Scientist: The target is the bacterial major cold shock protein CspA: MKRGEVKIFDNKKGFGFITCEGEDLFVHYSDIDKDGFKALYPKQIVEFDRIDAPRGPQAINVKIVE

The starting binder is this nanobody: EVQLVESGGGVVQPGGSLRLSCVASRITSDLGFMAWYRQTPGNQRDWLATIFGDDIINYADSVKGRFTVSRDNAKNTVYLQMNSLRPEDTALYYCRDLDDDYWGQGTLVTVSS

Structure prediction before any mutation:
């Protein structure tokens, strides 16, 4: 479980990026915690699991904390 | 549909440099979400770098500090600048449009003394 900040999220395309420890991780809307809305906004603080996906680093199990 | 054409491959000595280009054959407003991969015989395609927009760029550890990705939206082109090349960088290099999941044909890079 890591903590990061939402850098950008494109609601029309359904994906964005989370900044964590100097790295920008891809996030798809389907990986946002099902208890909340499937959208993120810049500067939100999130917790997530980082994986090495075939398309690069990715955030999954994303949950908004602040 | 978008067609992607890579170019710039060739034969270079160890320590040398090459710049690869990936040109979209159809005009769009931008290339969006693009990536570079490479493939050696008998192996899967390895992810190297991703670029989204102007400032979101990630590299695989194997190439970080030696390869640089950039884009020129006026030319619908994404570049891969490869410096300090090693024999293990010998591969077929591909660009990929991650938005629409299209691949280019590939351009061959051979690093040999």
């Amino acid at each position: 479980m890591k903590r990061g900040e939402v850098k950008i999220f494109d609601n029309k395309k359904g994906f964005g990026f989370i900044t964590c420890e100097g790295e920008d991780l891809f996030v798809h809307y389907s990986d946002i915690d099902k208890d909340g809305f499937k959208a993120l906004y810049p500067k939100q603080i999130v917790e997530f699991d980082r994986i090495d996906a075939p398309r690069g680093p990715q955030a999954i199990n994303v949950k908004i904390v602040e | 549909e978008v067609q992607l054409v890579e170019s710039g491959g060739g034969v270079v000595q160890p320590g040398g440099s090459l710049r690869l280009s990936c040109v979209a054959s159809r005009i769009t407003s931008d290339l969006g979400f693009m990536a570079w991969y490479r493939q050696t015989p008998g192996n899967q395609r390895d992810w190297l770098a991703t670029i989204f927009g102007d400032d979101i760029i990630n590299y695989a550890d194997s190439v970080k500090g030696r390869f640089t990705v950039s884009r020129d939206n006026a030319k619908n082109t994404v570049y891969l600048q490869m410096n300090s090349l090693r024999p293990e960088d010998t591969a077929l290099y591909y660009c990929r449009d991650l938005d629409d999941d299209y691949w280019g044909q590939g351009t061959l890079v051979t690093v040999s003394s």

Where do they meet?

Colleague: On the target's strands around Phe15, Phe17 and Phe26, and the nearby loop carrying Arg55. Binder Phe33, Phe52 and Ile56 cover the aromatic patch, while binder Trp47, Thr50 and Leu98 meet that arginine. Numbering runs sequentially along each chain, with no antibody scheme. All structures and binding outcomes here are computed predictions, not measurements.

Scientist: If the first step introduces Asp55Glu and Asp101Asn into the binder, should we expect improvement?

Colleague: No, expect a decline. Binder Asp55 in CDR2 only grazes target Lys7 and Asp24, and binder Asp101 in CDR3 has no steady partner. The variant has no reliable pose, and those sparse contacts don't explain why.

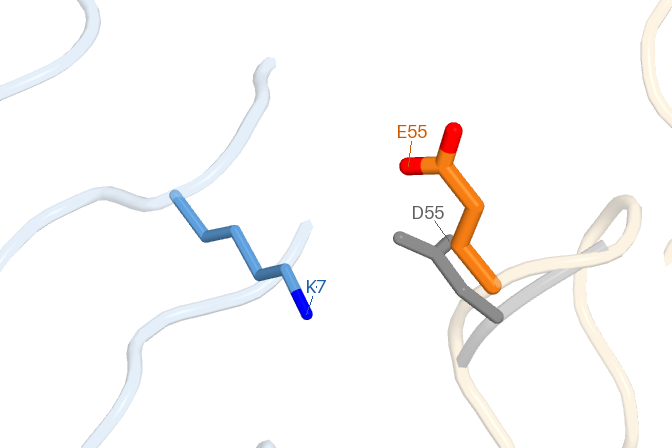
Asp55Glu near target Lys7, with the old side chain gray, the new one orange and the target's residues blue. Only one of the repeated predictions is pictured each time, with dashes for its possible hydrogen bonds; the discussion ignores those that don't recur across predictions.

Scientist: Does the Thr50Arg and Phe52Thr variant hold the target more tightly?

Colleague: Seemingly not; its predicted grip loosens sharply. In the binder's CDR2, Thr50 hydrogen-bonds to the backbone of target Arg55, and Phe52 rests against target Phe15 and Phe17. The variant can't be placed confidently; crowding by arginine or loss of the ring could be responsible.

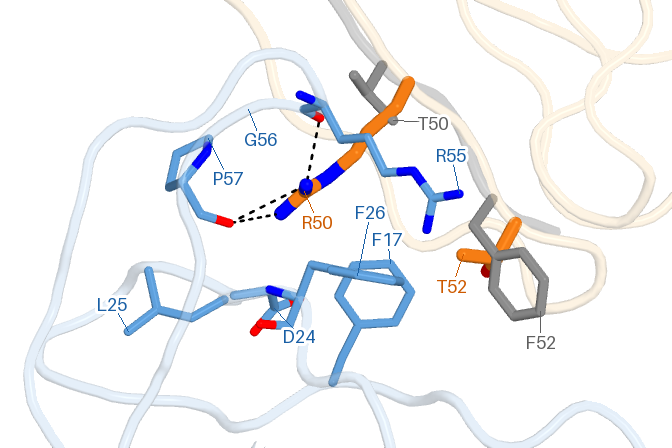
Thr50Arg and Phe52Thr with target Phe17, Phe26 and Arg55.

Scientist: Is Ile56Thr with Leu98Glu a gain or a loss for binding?

Colleague: A large predicted loss. Binder Ile56 in CDR2 lies against target Lys7 and Phe17, and binder Leu98 in CDR3 against target Arg55. Both swaps make a greasy contact polar, but with no dependable pose, neither can be singled out.

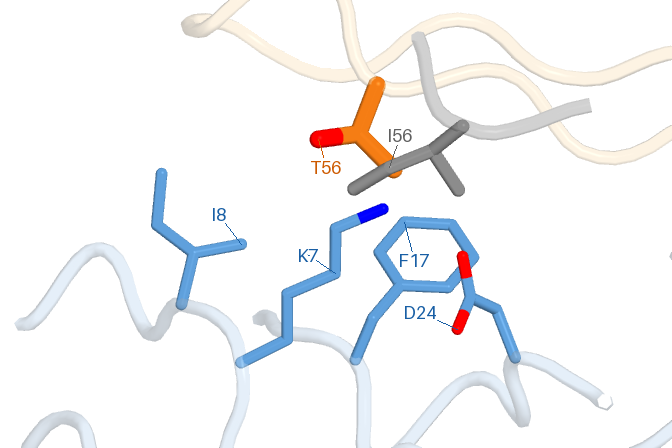
Ile56Thr among target Lys7, Ile8, Phe17 and Asp24.

Scientist: Does Asn58Arg with Leu98Glu sacrifice binding strength?

Colleague: No, predicted strength improves greatly, and this becomes the running best. Binder Asn58 in CDR2 touches target Pro57 and hydrogen-bonds to the backbone of target Asp24. The longer arginine lies along target Phe17 and Asp24, bonding to the target backbone at Asp24, Arg55 and Pro57. Binder Glu98 keeps leucine's contact with target Arg55 and adds a salt bridge, though binder Thr50 loses its hydrogen bond. Since Leu98Glu also appears in the previous step, Ile56Thr looks the likelier problem there.

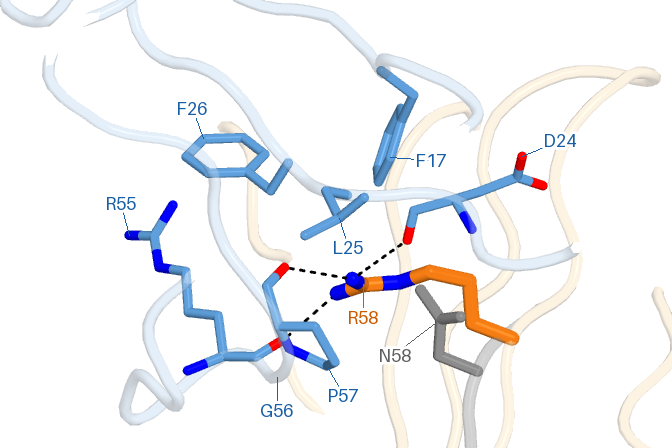
Asn58Arg with target Phe17, Asp24, Arg55 and Pro57.

Scientist: With those swaps carried forward, what would you anticipate from Ile56Leu and Asp99Thr?

Colleague: A steep decline in predicted binding. Binder Ile56 now nestles among target Lys7, Ile8, Phe17 and Asp24, while binder Asp99 in CDR3 forms a salt bridge with target Lys13. No clear pose emerges; leucine's different branching or the missing charge may matter.

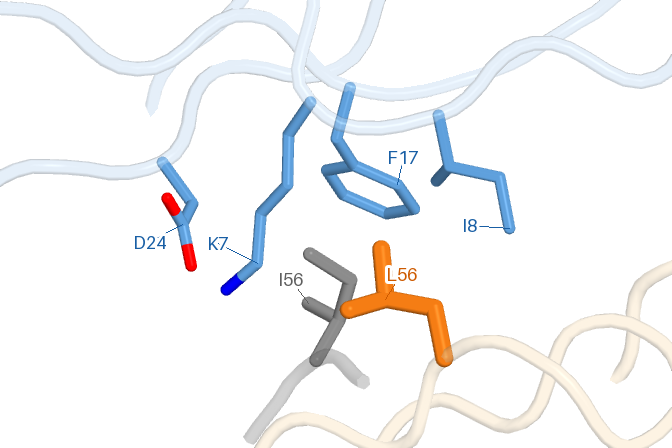
Ile56Leu among target Lys7, Ile8, Phe17 and Asp24.

Scientist: Should we expect Arg58His with Asp99Gln to improve the binder?

Colleague: No, expect a large decline. Histidine probably can't span the target backbone sites that binder Arg58 reaches, and neutral glutamine can't keep the salt bridge to target Lys13. The variant's own contacts are uncertain.

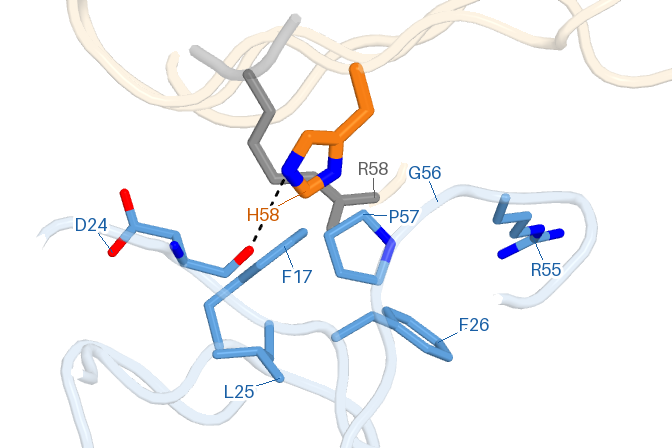
Arg58His with target Phe17, Asp24, Arg55 and Pro57.

Scientist: Does Phe33Tyr with Arg58His hold on more tightly?

Colleague: Seemingly not; the modelled grip is far looser. Binder Phe33 in CDR1 touches target Phe15, Phe17 and Phe26, where an added hydroxyl may be awkward. But the arginine's bonds are given up too, and there is no trustworthy pose to inspect.

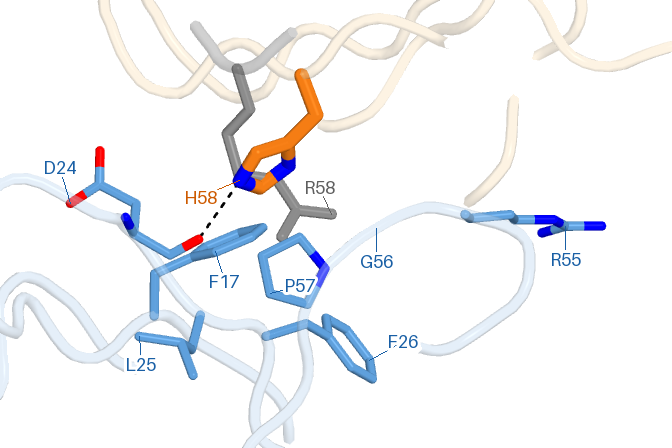
Arg58His near target Phe17, Phe26 and Pro57.

Scientist: Is Phe33Leu with Arg58Asn a gain or a loss, in your view?

Colleague: A heavy loss, by prediction. Binder Leu33 still meets the same target phenylalanines. Binder Asn58 keeps its contact and backbone bond with target Asp24, but lacks arginine's reach to target Phe17, Arg55 and Pro57. That may explain it, though losing the aromatic ring could contribute.

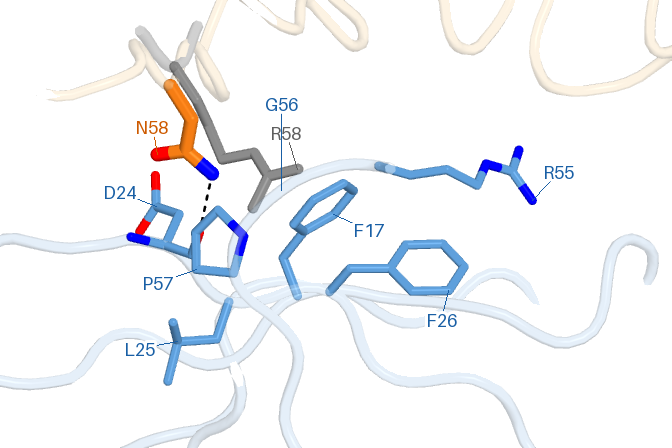
Arg58Asn with target Phe17, Asp24, Arg55 and Pro57.

Scientist: Do Asp55Glu and Arg58Met sacrifice strength?

Colleague: No, predicted strength is roughly preserved, and the running best stays as it is. Binder Glu55, like the aspartate, only brushes target Lys7 and Ile8. Binder Met58 gives up the hydrogen bonds but fits against target Phe17, Asp24 and Pro57, suggesting that close packing by a long side chain can stand in for them.

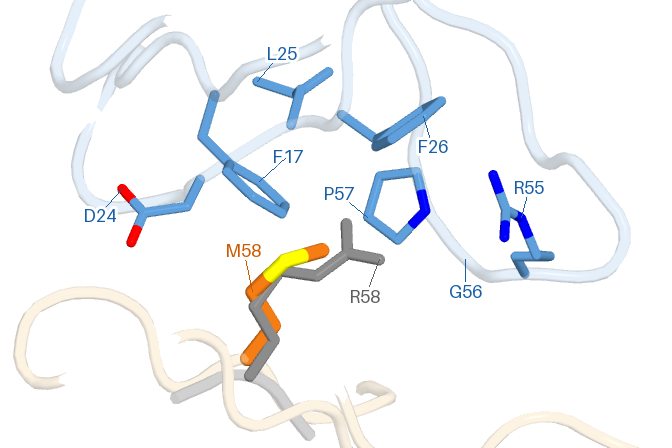
Arg58Met with target Phe17, Asp24 and Pro57.

Scientist: What outcome would you anticipate for Phe52Gly and Asp55Asn?

Colleague: Much weaker predicted binding. Binder Phe52 covers target Ile8, Phe15 and Phe17, and glycine has no side chain to do so. That seems costlier than neutralizing the peripheral binder Asp55, although the variant has no settled pose to confirm it.

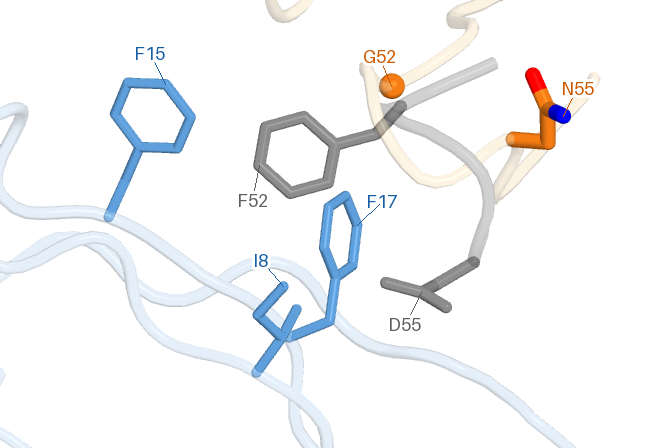
Phe52Gly and Asp55Asn with target Ile8, Phe15 and Phe17.

Scientist: If we introduce Ile56Phe and Arg58Ile, should we expect improvement?

Colleague: No, expect a sharp decline. A ring may be too bulky where binder Ile56 meets target Lys7 and Phe17, and isoleucine has neither the reach nor the hydrogen-bonding tip of binder Arg58. How this variant sits is unclear.

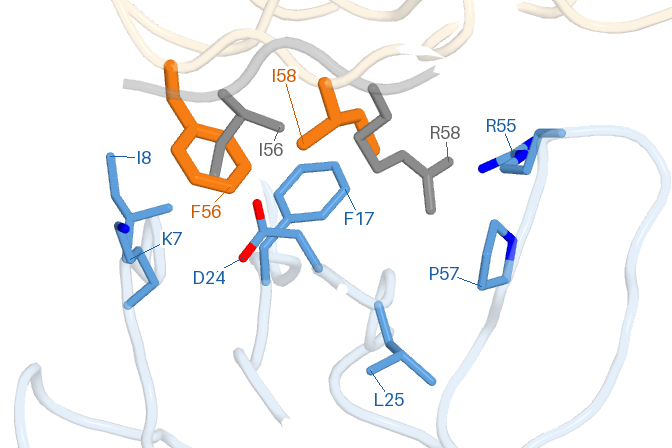
Arg58Ile and Ile56Phe with target Lys7, Phe17, Asp24 and Pro57.

Scientist: Does Ile56Arg with Arg58Thr tighten the hold?

Colleague: Seemingly not; the computed grip loosens greatly. Binder Arg56 would bring positive charge near target Lys7, while binder Thr58 is probably too short to reach the target's loop. With no convincing pose, both remain inferences.

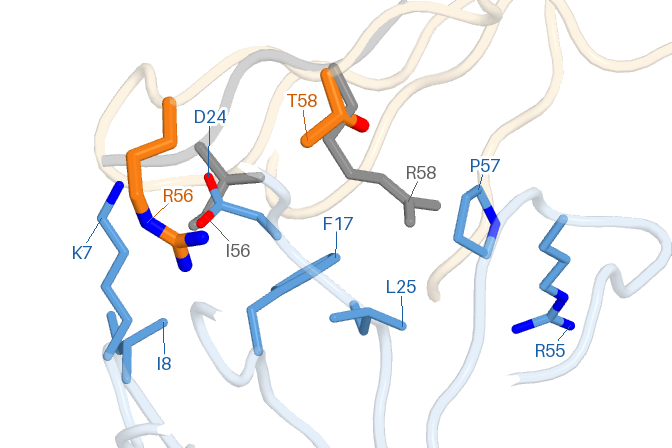
Arg58Thr and Ile56Arg laid onto the earlier design's pose, with target Lys7, Phe17, Asp24 and Arg55.

Scientist: Is Asp99Glu with Asp101Phe a gain or a loss?

Colleague: A predicted gain, and both swaps join the running best. Binder Glu99 keeps the packing and salt bridge with target Lys13. Binder Phe101 skims target Arg55, whereas the aspartate has no steady contact, and binder Glu98 gains a backbone hydrogen bond to that arginine. CDR3 may settle better, but the credit can't be divided.

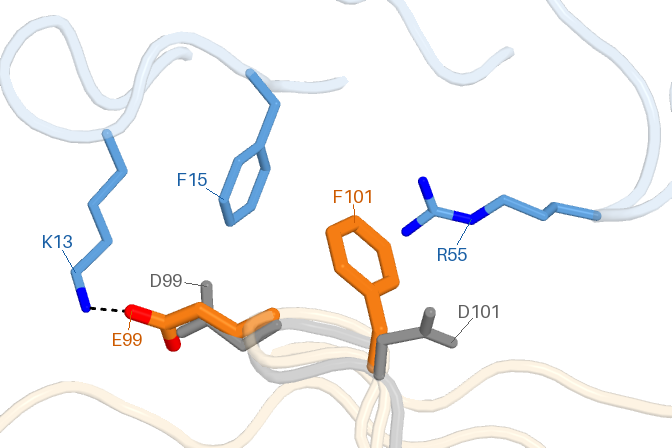
Asp99Glu and Asp101Phe with target Lys13, Phe15 and Arg55.

Scientist: From there, do Ile56Val and Glu98Asp sacrifice strength?

Colleague: Yes, a great deal of predicted strength. Each side chain loses a carbon, so valine may underfill the space by target Ile8 and Phe17, and aspartate may pair less easily with target Arg55. The variant can't be positioned reliably enough to check.

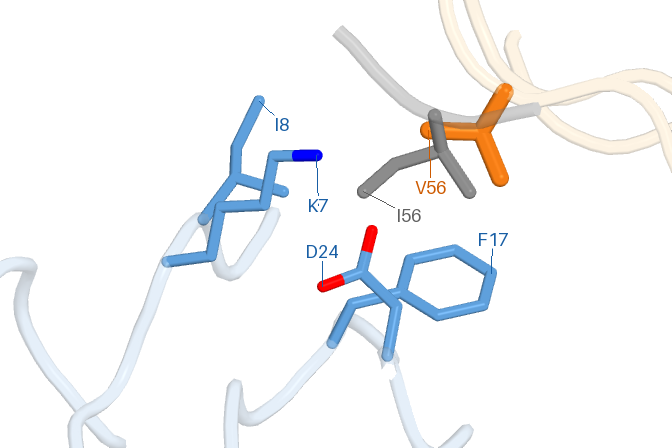
Ile56Val among target Lys7, Ile8, Phe17 and Asp24.

Scientist: What would you anticipate from Arg96Phe and Glu99Ile?

Colleague: A large drop in predicted binding. Binder Arg96 in CDR3 sits near target Arg55, so replacing it could ease repulsion, but isoleucine forfeits the salt bridge from binder Glu99 to target Lys13. No firm pose results, and any relief is apparently outweighed.

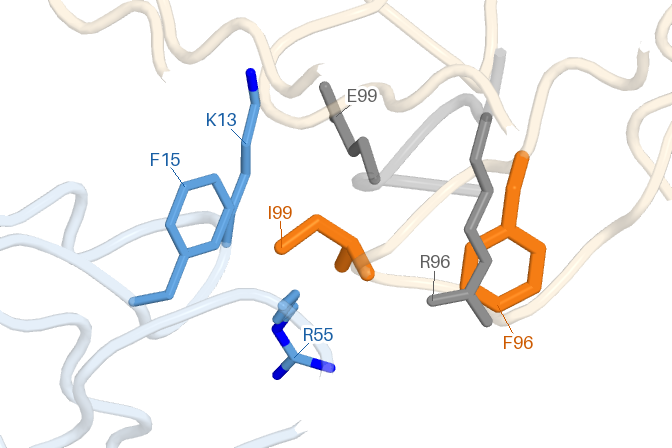
Glu99Ile and Arg96Phe with target Lys13, Phe15 and Arg55.

Scientist: Should we expect a step with Thr28Glu and Arg58Gln to help?

Colleague: No, expect a steep decline. Binder position 28 in CDR1 makes no lasting contact either way. Binder Gln58 keeps only the bond to target Asp24's backbone, making it the likelier cause. Binder Trp47 gains a bond to target Arg55, but binder Glu98 loses its packing and backbone bond there, and binder Asp55 loses a backbone bond to target Lys7.

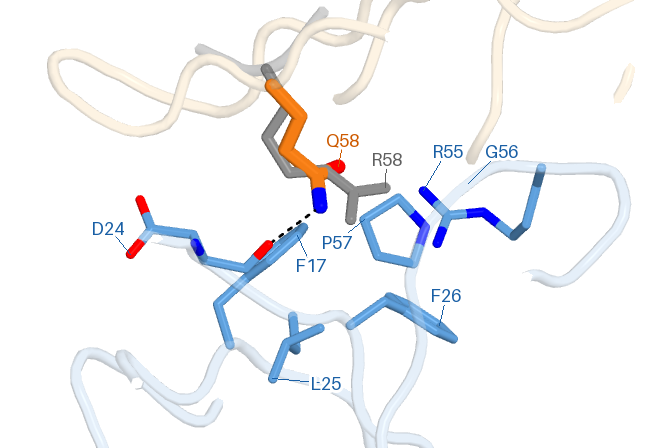
Arg58Gln with target Phe17, Asp24, Arg55 and Pro57.

Scientist: Does the Phe33Leu and Glu98Trp variant hold on more tightly?

Colleague: Seemingly not; its predicted grip is much weaker. Binder Leu33 again retains contact with the aromatic patch. Binder Trp98 leans on target Phe26 and Arg55 and keeps the backbone bond, but has no salt bridge. The lost charge, the lost ring at position 33, or both could account for it.

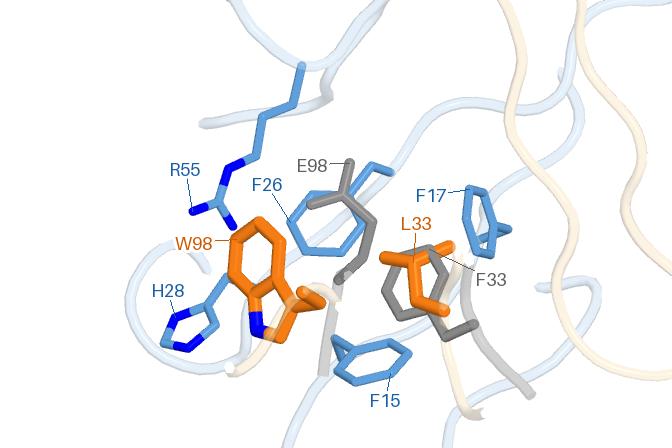
Phe33Leu and Glu98Trp with target Phe15, Phe17, Phe26 and Arg55.

Scientist: Is Gly32Glu with Thr50Ser a gain or a loss?

Colleague: A gain in predicted binding, making this the running best. Binder Gly32 in CDR1 has no steady partner, whereas glutamate forms a salt bridge with target Lys13, despite lying near the like-charged target Asp10. Binder Ser50 drops threonine's faint contacts with target Phe17 and Arg55. Elsewhere, binder Trp47 bonds to target Arg55's backbone and binder Glu99 reaches target Phe15, while binder Ile56 leaves target Ile8 and binder Arg58 loses its bond to target Asp24. The new bridge plausibly helps, but neither swap appears alone.

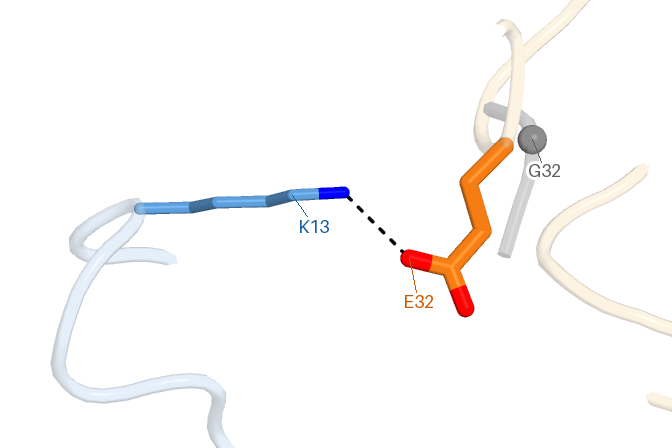
Gly32Glu beside target Lys13.

Scientist: Do Phe52Tyr and Arg58Lys sacrifice strength?

Colleague: Yes, predicted strength falls sharply. Binder Tyr52 keeps the contacts with target Ile8, Phe15 and Phe17. Binder Lys58 forms a salt bridge with target Glu23, touches target Asp24 and Pro57, and bonds to that aspartate's backbone. However, it misses target Phe17 and the backbone bonds to target Arg55 and Pro57, and binder Trp47 loses its bond too. Positive charge alone may not replace arginine, though tyrosine's hydroxyl could share the blame.

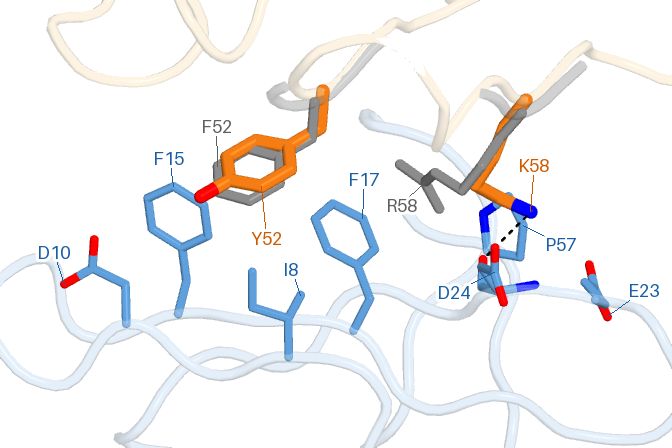
Arg58Lys and Phe52Tyr with target Phe15, Phe17, Glu23 and Asp24.

Scientist: Which design is best overall?

Colleague: The one carrying Gly32Glu, Thr50Ser, Asn58Arg, Leu98Glu, Asp99Glu and Asp101Phe, predicted to bind far better than the start: EVQLVESGGGVVQPGGSLRLSCVASRITSDLEFMAWYRQTPGNQRDWLASIFGDDIIRYADSVKGRFTVSRDNAKNTVYLQMNSLRPEDTALYYCRDEEDFYWGQGTLVTVSS

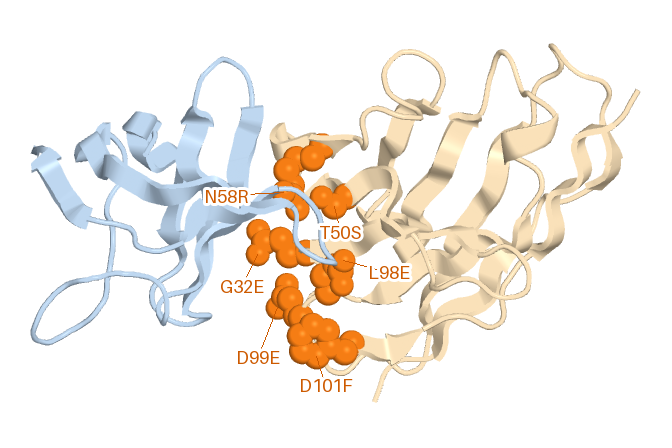
The final complex, with the target pale blue, the binder pale orange and side chains that differ from the start as orange spheres.

Scientist: So what does this target want from a binder?

Colleague: The predictions favor a hydrophobic center, with binder Phe33, Phe52 and Ile56 covering the target's exposed phenylalanines. At binder position 58 they favor a long side chain that reaches target Phe17: arginine, which also bonds to the target backbone, or methionine, which does about as well without those bonds.

Around that center, they favor acidic binder residues at 30, 32 and 99, all forming salt bridges with target Lys13, and the binder's framework Trp47 together with Glu98 and Phe101 against target Arg55.

Because the swaps come in pairs, individual blame stays tentative. Still, the predictions argue against shrinking the central rings or adding hydroxyls to them, replacing binder Ile56 even with a close relative, putting a short side chain or lysine at binder position 58, and removing the negative charge at binder positions 98 or 99.